Q: The target is the archaeal large ribosomal subunit protein uL29: MAILRSDEIQGMDDSEMDERLTQLRKELMKINGVLASGGIPEDVGKAREIKRTIARIKTIKTQKTRGMGSKAQIKGKGEVSKKR
The starting antibody Fv, numbered sequentially along each chain, is: VH: DVQLQESGPSLVKPSQTLSLTCSVTGDSITNHHLSWIRKFPGNRLEYMGYVNIKGNTYYNPSLKSRISITRDTSKNQYYLDLNSVTTEDTATYYCANLNKPYWGQGTLVTVSA VL: DIVLTQSPATLSVTPGNSVSLSCRASQSLILFLHWYQQKSHESPRLLIKYADTLESGIPSRFSGSGSGTDFTLSINSVETEDFGMYFCQQGNGPQATFGGGTKLEIK

Predicted starting complex, target first:
């Protein structure tokens, strides 16, 4: 199950996304610290899903255009919205 | 600053549809998620569902056959419809953006024969 | 489905004393555990986000701790304005759930 879905992240501004990134990186560091100290790897699925969620946020953060929207940068009339 | 305000009837009869509006000022709803949450007598909170910035919805499975969440971007409003209500649907209803968060002030709906 | 169990259901305290409120999750949580206060006739107010991060404008007598399945909200030197309901909440969107709440009341 996704920690944060793409549609949930789309509803966030930059500061909210940055908060989520910070907290996800903290959790990932805790998991990696347990593994490095010889702990039993029992939650590889969580680490993988955290990494996927970080990647989703970074991708969406890069794609978003603040304010007037990205249509000022899109060629054409907006007949197709697949670029998002 | 974004503000949310719930409105609708305070009394609904059993078997009818409960319909509420969440009016938003301060920004376009195309930039926000919106969730509906209710508080029962006895202070239990229940998450009901949301509508995202693209207009897609999620509903709590316990309500899925009865609930509809929609929006009208031209009026900057969200809507909750809950079908076939019973007295167990008596609650204070909130609209909220849980990301920030923002909460409306809540509206009490009583379901009574 | 994640269940959040809060204890105790009611906590009576004399102003000036300190308290701790418990939230236990049925599964280990990844980060998104938050604490809300709700006073009578008011909307919920976020106190603590991400288990331990104090929300802007919230008095420093509130603090949060815990991870995994066990989480605690602490109030150091309770003030009369602190009485009311306290809820833990996990998730954003499809996975959002609330605990059953703890009522903090004057002793």
């Amino acid at each position: 199950m996704a920690i944060l879905r793409s549609d949930e992240i789309q509803g966030m501004d930059d500061s909210e996304m940055d908060e989520r990134l910070t907290q996800l990186r903290k959790e990932l560091m805790k998991i990696n610290g347990v593994l490095a100290s010889g702990g039993i790897p029992e939650d590889v699925g969580k680490a993988r899903e955290i990494k996927r969620t970080i990647a989703r946020i970074k991708t969406i953060k890069t794609q978003k255009t603040r304010g007037m929207g990205s249509k000022a940068q899109i060629k054409g009339k907006g007949e197709v919205s697949k670029k998002r | 600053d974004v503000q949310l305000q719930e409105s609708g009837p305070s009394l609904v009869k059993p078997s009818q549809t409960l319909s509420l509006t969440c009016s938003v000022t301060g920004d376009s709803i195309t930039n926000h998620h919106l969730s509906w949450i209710r508080k029962f007598p006895g202070n239990r909170l229940e998450y009901m569902g949301y509508v995202n910035i693209k207009g897609n919805t999620y509903y709590n499975p316990s309500l899925k056959s009865r609930i509809s969440i929609t929006r009208d971007t031209s009026k900057n409003q969200y809507y909750l419809d809950l079908n076939s209500v019973t007295t167990e649907d008596t609650a204070t209803y909130y609209c909220a953006n849980l990301n920030k968060p923002y909460w409306g002030q809540g509206t009490l709906v009583t379901v009574s024969a | 489905d994640i269940v959040l169990t809060q204890s105790p259901a009611t906590l009576s305290v004399t102003p000036g004393n300190s308290v701790s409120l418990s939230c236990r999750a049925s599964q280990s949580l990844i980060l998104f555990l938050h604490w809300y206060q709700q006073k009578s006739h008011e909307s919920p107010r976020l106190l603590i986000k991400y288990a331990d991060t104090l929300e802007s404008g919230i008095p420093s007598r509130f603090s949060g701790s815990g991870s995994g399945t066990d989480f605690t909200l602490s109030i150091n030197s309770v003030e009369t304005e602190d009485f009311g309901m306290y809820f833990c909440q996990q998730g954003n969107g499809p996975q959002a759930t609330f605990g059953g709440g703890t009522k903090l009341e004057i002793k």

A: All structures and binding outcomes here are computed rather than measured.

Q: What does VL I30->T + G93->D do?

A: It is predicted to be harmless, and neither change is kept. In CDR-L1, the smaller threonine still rests against the target's I3, K46 and I50 but no longer reaches E27. In CDR-L3, glycine only grazes the target's E8, and aspartate finds no lasting partner.

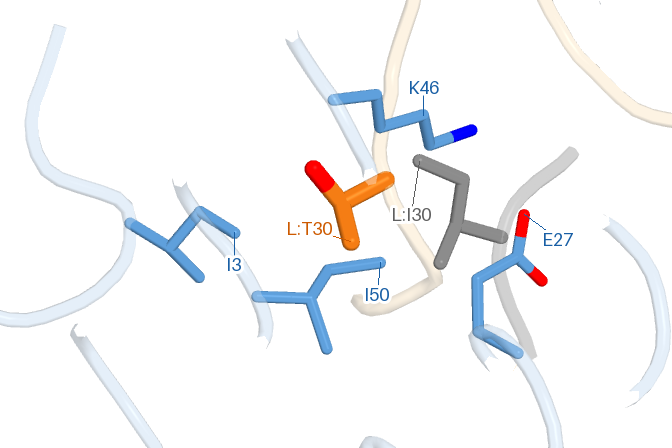
VL I30->T beside target I3, E27, K46 and I50, with the old side chain gray, the new one orange and target residues blue. Throughout, dashed lines are the polar contacts of just the one model drawn; a bond that most other predictions lack is treated as absent in the text.

Q: And VL I30->G + L31->Y?

A: This mutant ranks far lower. VL I30 normally fills the patch just described, and VL L31 lies against the target's Q23 and L24. Glycine removes one side chain while tyrosine adds bulk next door. Either could spoil the fit, but the mutant has no reliable predicted placement to show how.

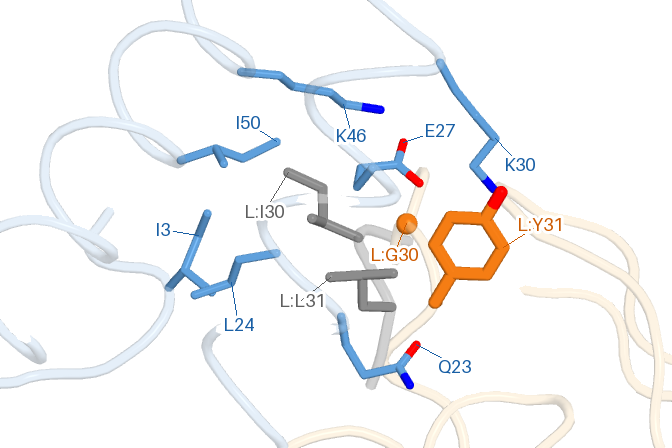
VL I30->G + L31->Y overlaid on the earlier pose, near target I3, Q23, L24, E27 and I50.

Q: How does VL Y50->D + G93->N fare?

A: The pair is predicted to impair binding. VL Y50, in CDR-L2, hydrogen-bonds to the target's E19 and R20 and lies against both and Q23. Aspartate gains a salt bridge to R20, but probably pays for losing the ring and putting negative charge beside E19. VL N93 adds contact with the target's E8, while VH K100 loses its salt bridge to the target's E16.

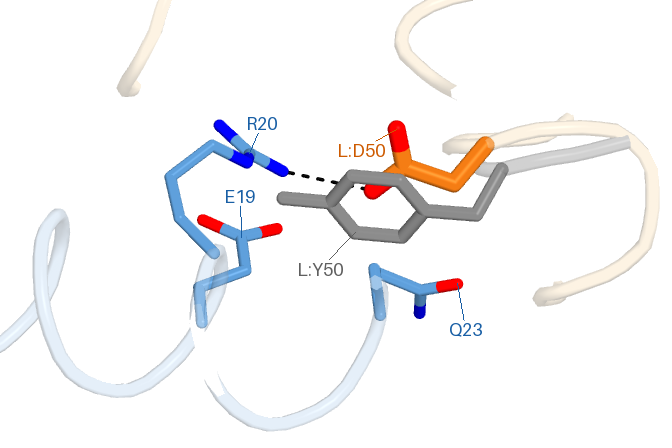
VL Y50->D with target E19, R20 and Q23.

Q: What about VL N92->L + P94->L?

A: It ranks higher and becomes the best design so far. In CDR-L3, asparagine 92 only brushes the target, whereas leucine packs against the target's I3 and hydrogen-bonds through its backbone to R20. Leucine 94 keeps proline's contact with the target's E8 and adds M12. Covering these nonpolar residues plausibly helps, though the binder also repositions and neither change can be credited alone.

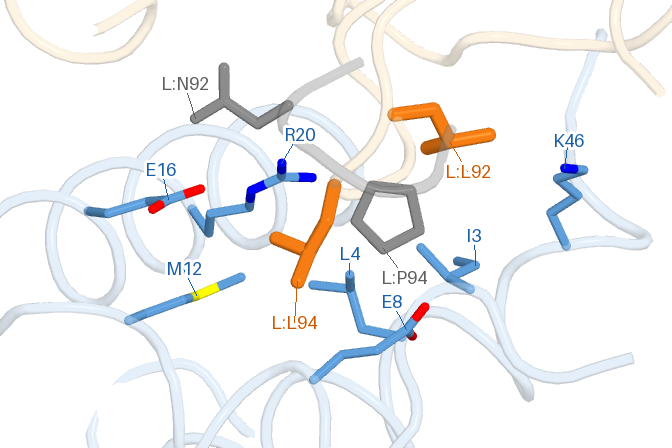
VL N92->L + P94->L among target I3, L4, E8, M12 and R20.

Q: From there, what does VL Y50->L + L92->I do?

A: These changes are predicted to diminish binding. Leucine 50 still touches the target's E19 and Q23, but lacks the hydroxyl that bonds to E19. Isoleucine 92 keeps the same partners as leucine. The missing hydrogen bond is one possible cause, as are the lost contacts of VL D52 with target K26 and VL L94 with target E8.

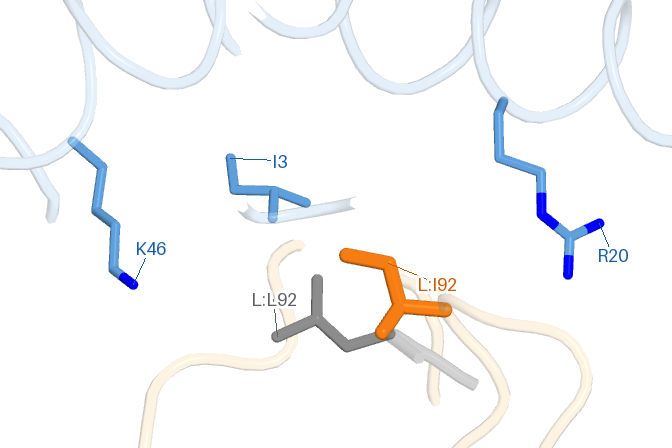
VL L92->I with target I3, R20 and K46.

Q: How about VL I30->V + L92->V + L94->I?

A: The mutant ranks worse. Valine 30 gives up the target's E27 while picking up I3 and K46. Valine 92 trades the target's I3 for L4, and isoleucine 94 loses M12 but gains a backbone bond to E8. The binder shifts, and the backbone of VL 91 to 93 stops bonding to the target's R20. Side chains that branch near the backbone may suit this loop arrangement less well in combination.

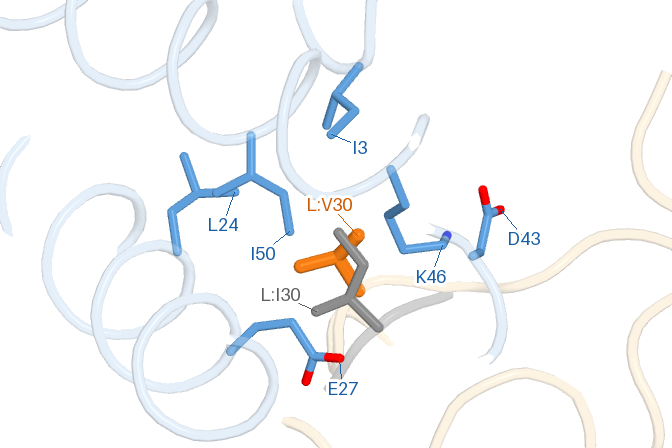
VL I30->V with target I3, E27, K46 and I50.

Q: What happens with VH H33->R + VL L94->V?

A: This is predicted to boost binding, and both changes carry forward. In CDR-H1, histidine by now hardly meets the target's G11, while the longer, positive arginine forms a salt bridge with the target's E16, despite lying near R20. Valine 94 keeps the target's E8 and lets go of M12. The salt bridge is the likelier source of the gain, though it is not isolated.

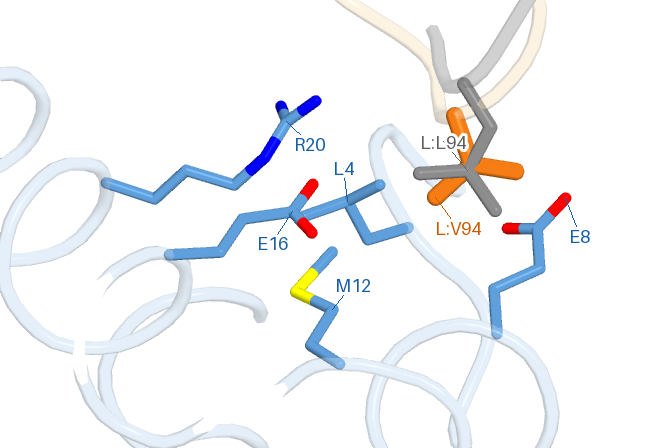
VL L94->V with target L4, E8, M12, E16 and R20.

Q: And VH N52->D + VL F32->L + VL L92->N?

A: The combination is predicted to be very harmful. VH D52 rests on the target's G11 just as asparagine does. In CDR-L1, however, phenylalanine 32 covers the target's Q23 and L24, and leucine scarcely reaches Q23. Asparagine 92 gives up the target's I3. The binder moves and loses the CDR-L3 backbone bonds to target R20, which points toward the VL changes.

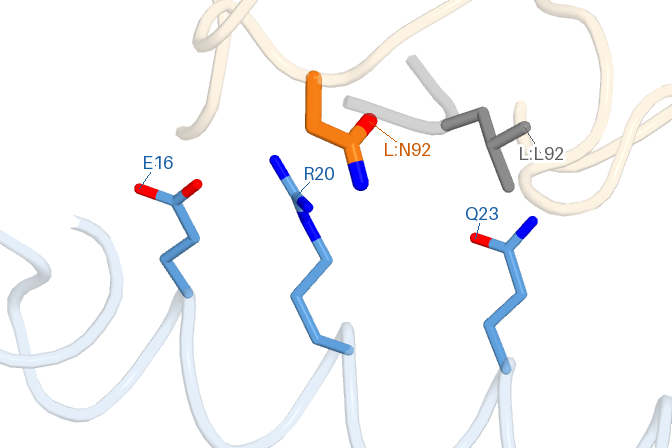
VL L92->N with target E16, R20 and Q23.

Q: What does VH N52->L + VH K54->G + VL K49->R give?

A: It ranks about level, so the best design so far stands. In CDR-H2, leucine 52 keeps the contact with the target's G11, while glycine 54 loses lysine's contact with Q10. At VL framework position 49, either basic residue only skims the target's E19. These contacts seem to matter little, or small gains elsewhere offset the losses.

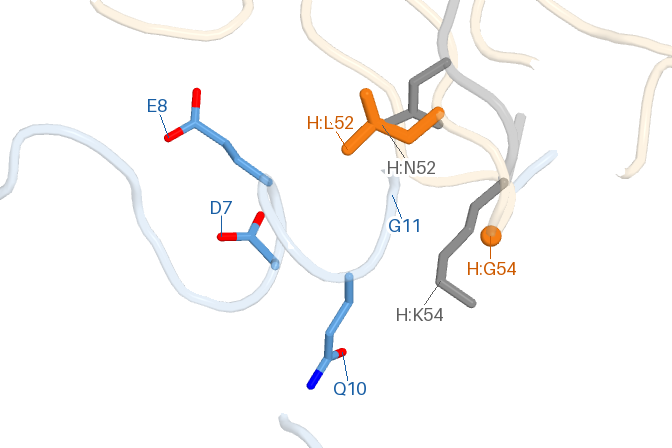
VH N52->L + K54->G with target D7, E8, Q10 and G11.

Q: How does VL S28->L + F32->I fare?

A: It is predicted to impair binding severely. Position 28 stays at the fringe, near the target's K46, with either residue. Isoleucine 32 loses the ring's hold on the target's Q23 and L24. The binder shifts again, pulling VL I30 off target E27 and VL L92 off target I3. The broad aromatic ring may be what seats both loops.

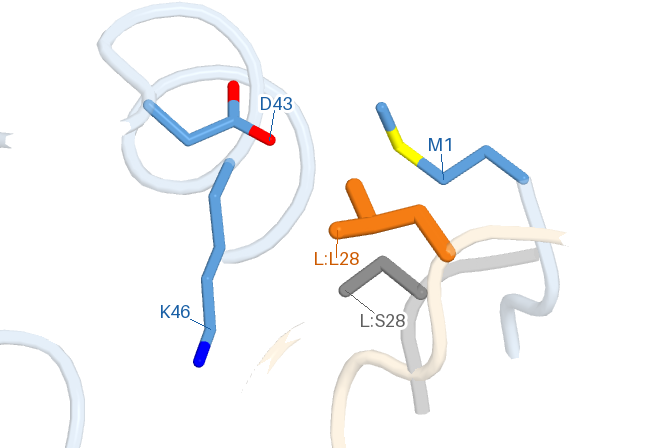
VL S28->L with target M1, D43 and K46.

Q: What about VH R33->K + I53->V?

A: Predicted binding is essentially unchanged, and the mutant is set aside. Lysine preserves the salt bridge to the target's E16, suggesting that either long, positive side chain serves. In CDR-H2, valine 53 loses the target's M12 but keeps the contact and backbone hydrogen bond with G11.

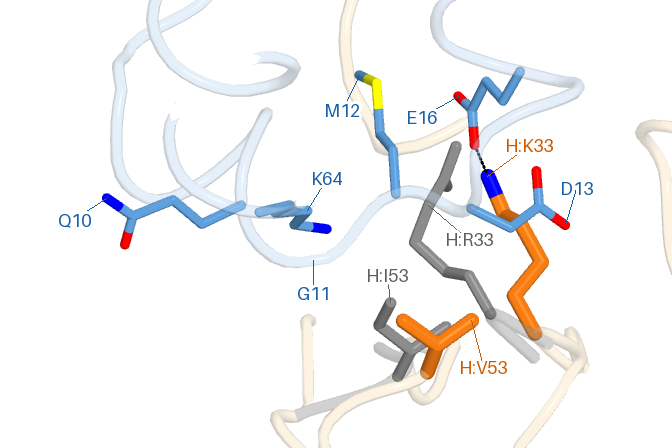
VH R33->K + I53->V with target G11, M12, D13 and E16.

Q: And VL F32->L + V94->N?

A: This one ranks much worse. Asparagine 94 adds a hydrogen bond to the target's E8, but leucine 32 leaves Q23 and L24 and merely grazes I3. As the binder moves, VL G91 loses its bond to target R20 and VH I53 its bond to target G11. Each mutant replacing VL F32 has fallen steeply, which implicates the ring, although other changes always accompany it.

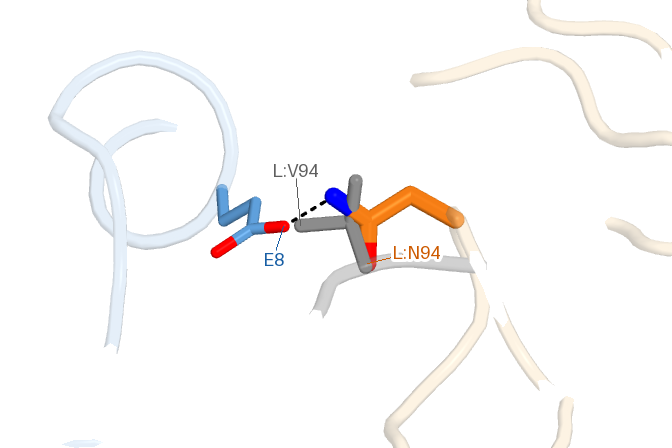
VL V94->N beside target E8.

Q: What does VH N99->F + VL I30->L + VL L31->S do?

A: It is predicted to improve binding and becomes the best design so far. In CDR-H3, phenylalanine trades asparagine's hydrogen bond to the target's E16 for packing across E16 and R20, whose long side chains offer nonpolar surface. Leucine 30 keeps the target's E27, K46 and I50 and adds D43. Serine 31 replaces leucine's contact with target K26 by hydrogen bonds to E27 and K30, a sensible match for a charged surface. Any of the three could contribute.

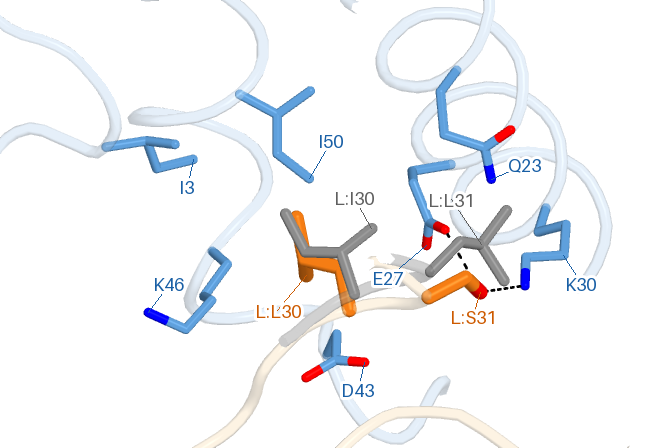
VL I30->L + L31->S with target E27, K30, D43, K46 and I50.

Q: How about VH K54->T + VL L92->W?

A: The mutant ranks lower. Threonine 54 retains only a faint contact with the target's Q10. Tryptophan 92 touches the target's I3 and K46 but loses the backbone bond to R20. Since an earlier mutant tolerates glycine at VH 54, the bulky tryptophan is the likelier cause.

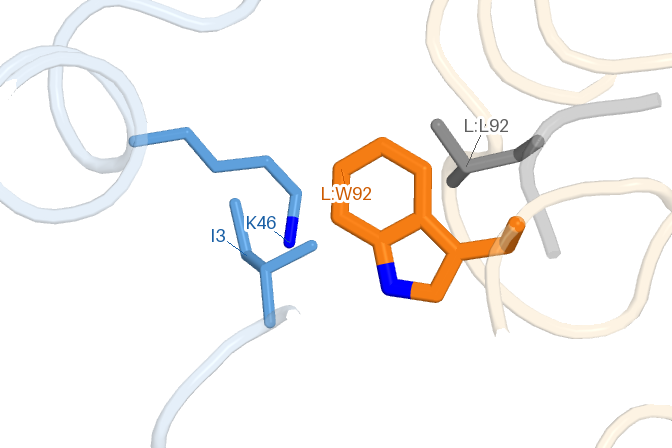
VL L92->W with target I3 and K46.

Q: What happens with VH N52->D + K54->R?

A: The pair is predicted to be harmless but is not kept. Aspartate stays against the target's G11, and arginine adds a hydrogen bond to Q10 without a clear benefit. This also suggests that VH D52 is not behind the steep drop of the earlier mutant containing it.

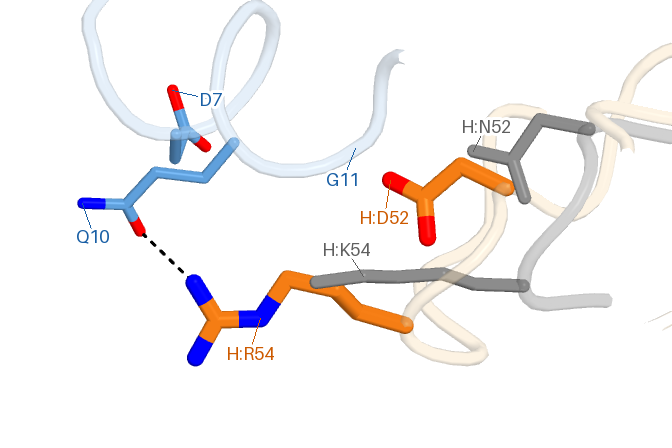
VH N52->D + K54->R with target D7, Q10 and G11.

Q: Which design is best overall?

A: The one carrying VH H33->R + N99->F and VL I30->L + L31->S + N92->L + P94->V. It ranks far higher than the start, with a confidently predicted interface.

Its sequence is: VH: DVQLQESGPSLVKPSQTLSLTCSVTGDSITNHRLSWIRKFPGNRLEYMGYVNIKGNTYYNPSLKSRISITRDTSKNQYYLDLNSVTTEDTATYYCANLFKPYWGQGTLVTVSA VL: DIVLTQSPATLSVTPGNSVSLSCRASQSLLSFLHWYQQKSHESPRLLIKYADTLESGIPSRFSGSGSGTDFTLSINSVETEDFGMYFCQQGLGVQATFGGGTKLEIK

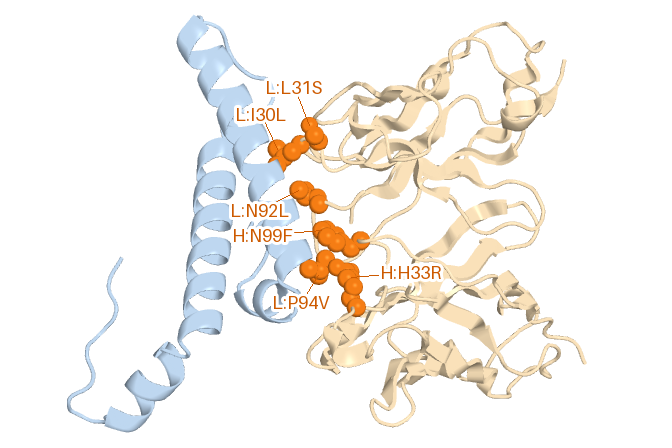
The final complex, with the target pale blue, the binder pale orange and side chains that differ from the start as orange spheres.

Q: What does this target want from a binder?

A: The predictions favor an aromatic ring at VL 32 over the target's Q23 and L24, and leucine at VL 92 against its I3, with the VL 91 to 93 backbone bonding to its R20. Around these, they favor a nonpolar VL 30 near target I50, a small polar VL 31 for target E27 and K30, tyrosine at VL 50 for target E19, and valine at VL 94 on target E8. VH does well with arginine or lysine at 33 for target E16 and phenylalanine at 99 across target E16 and R20, while VH 52 to 54 tolerate variety.

Mutants rank lower when they replace VL F32, Y50 or L92, or pair glycine at VL 30 with tyrosine at 31. Because the changes come in groups, each position's role remains an inference, but the predictions consistently disfavor disturbing the CDR-L3 backbone's hold on the target's R20.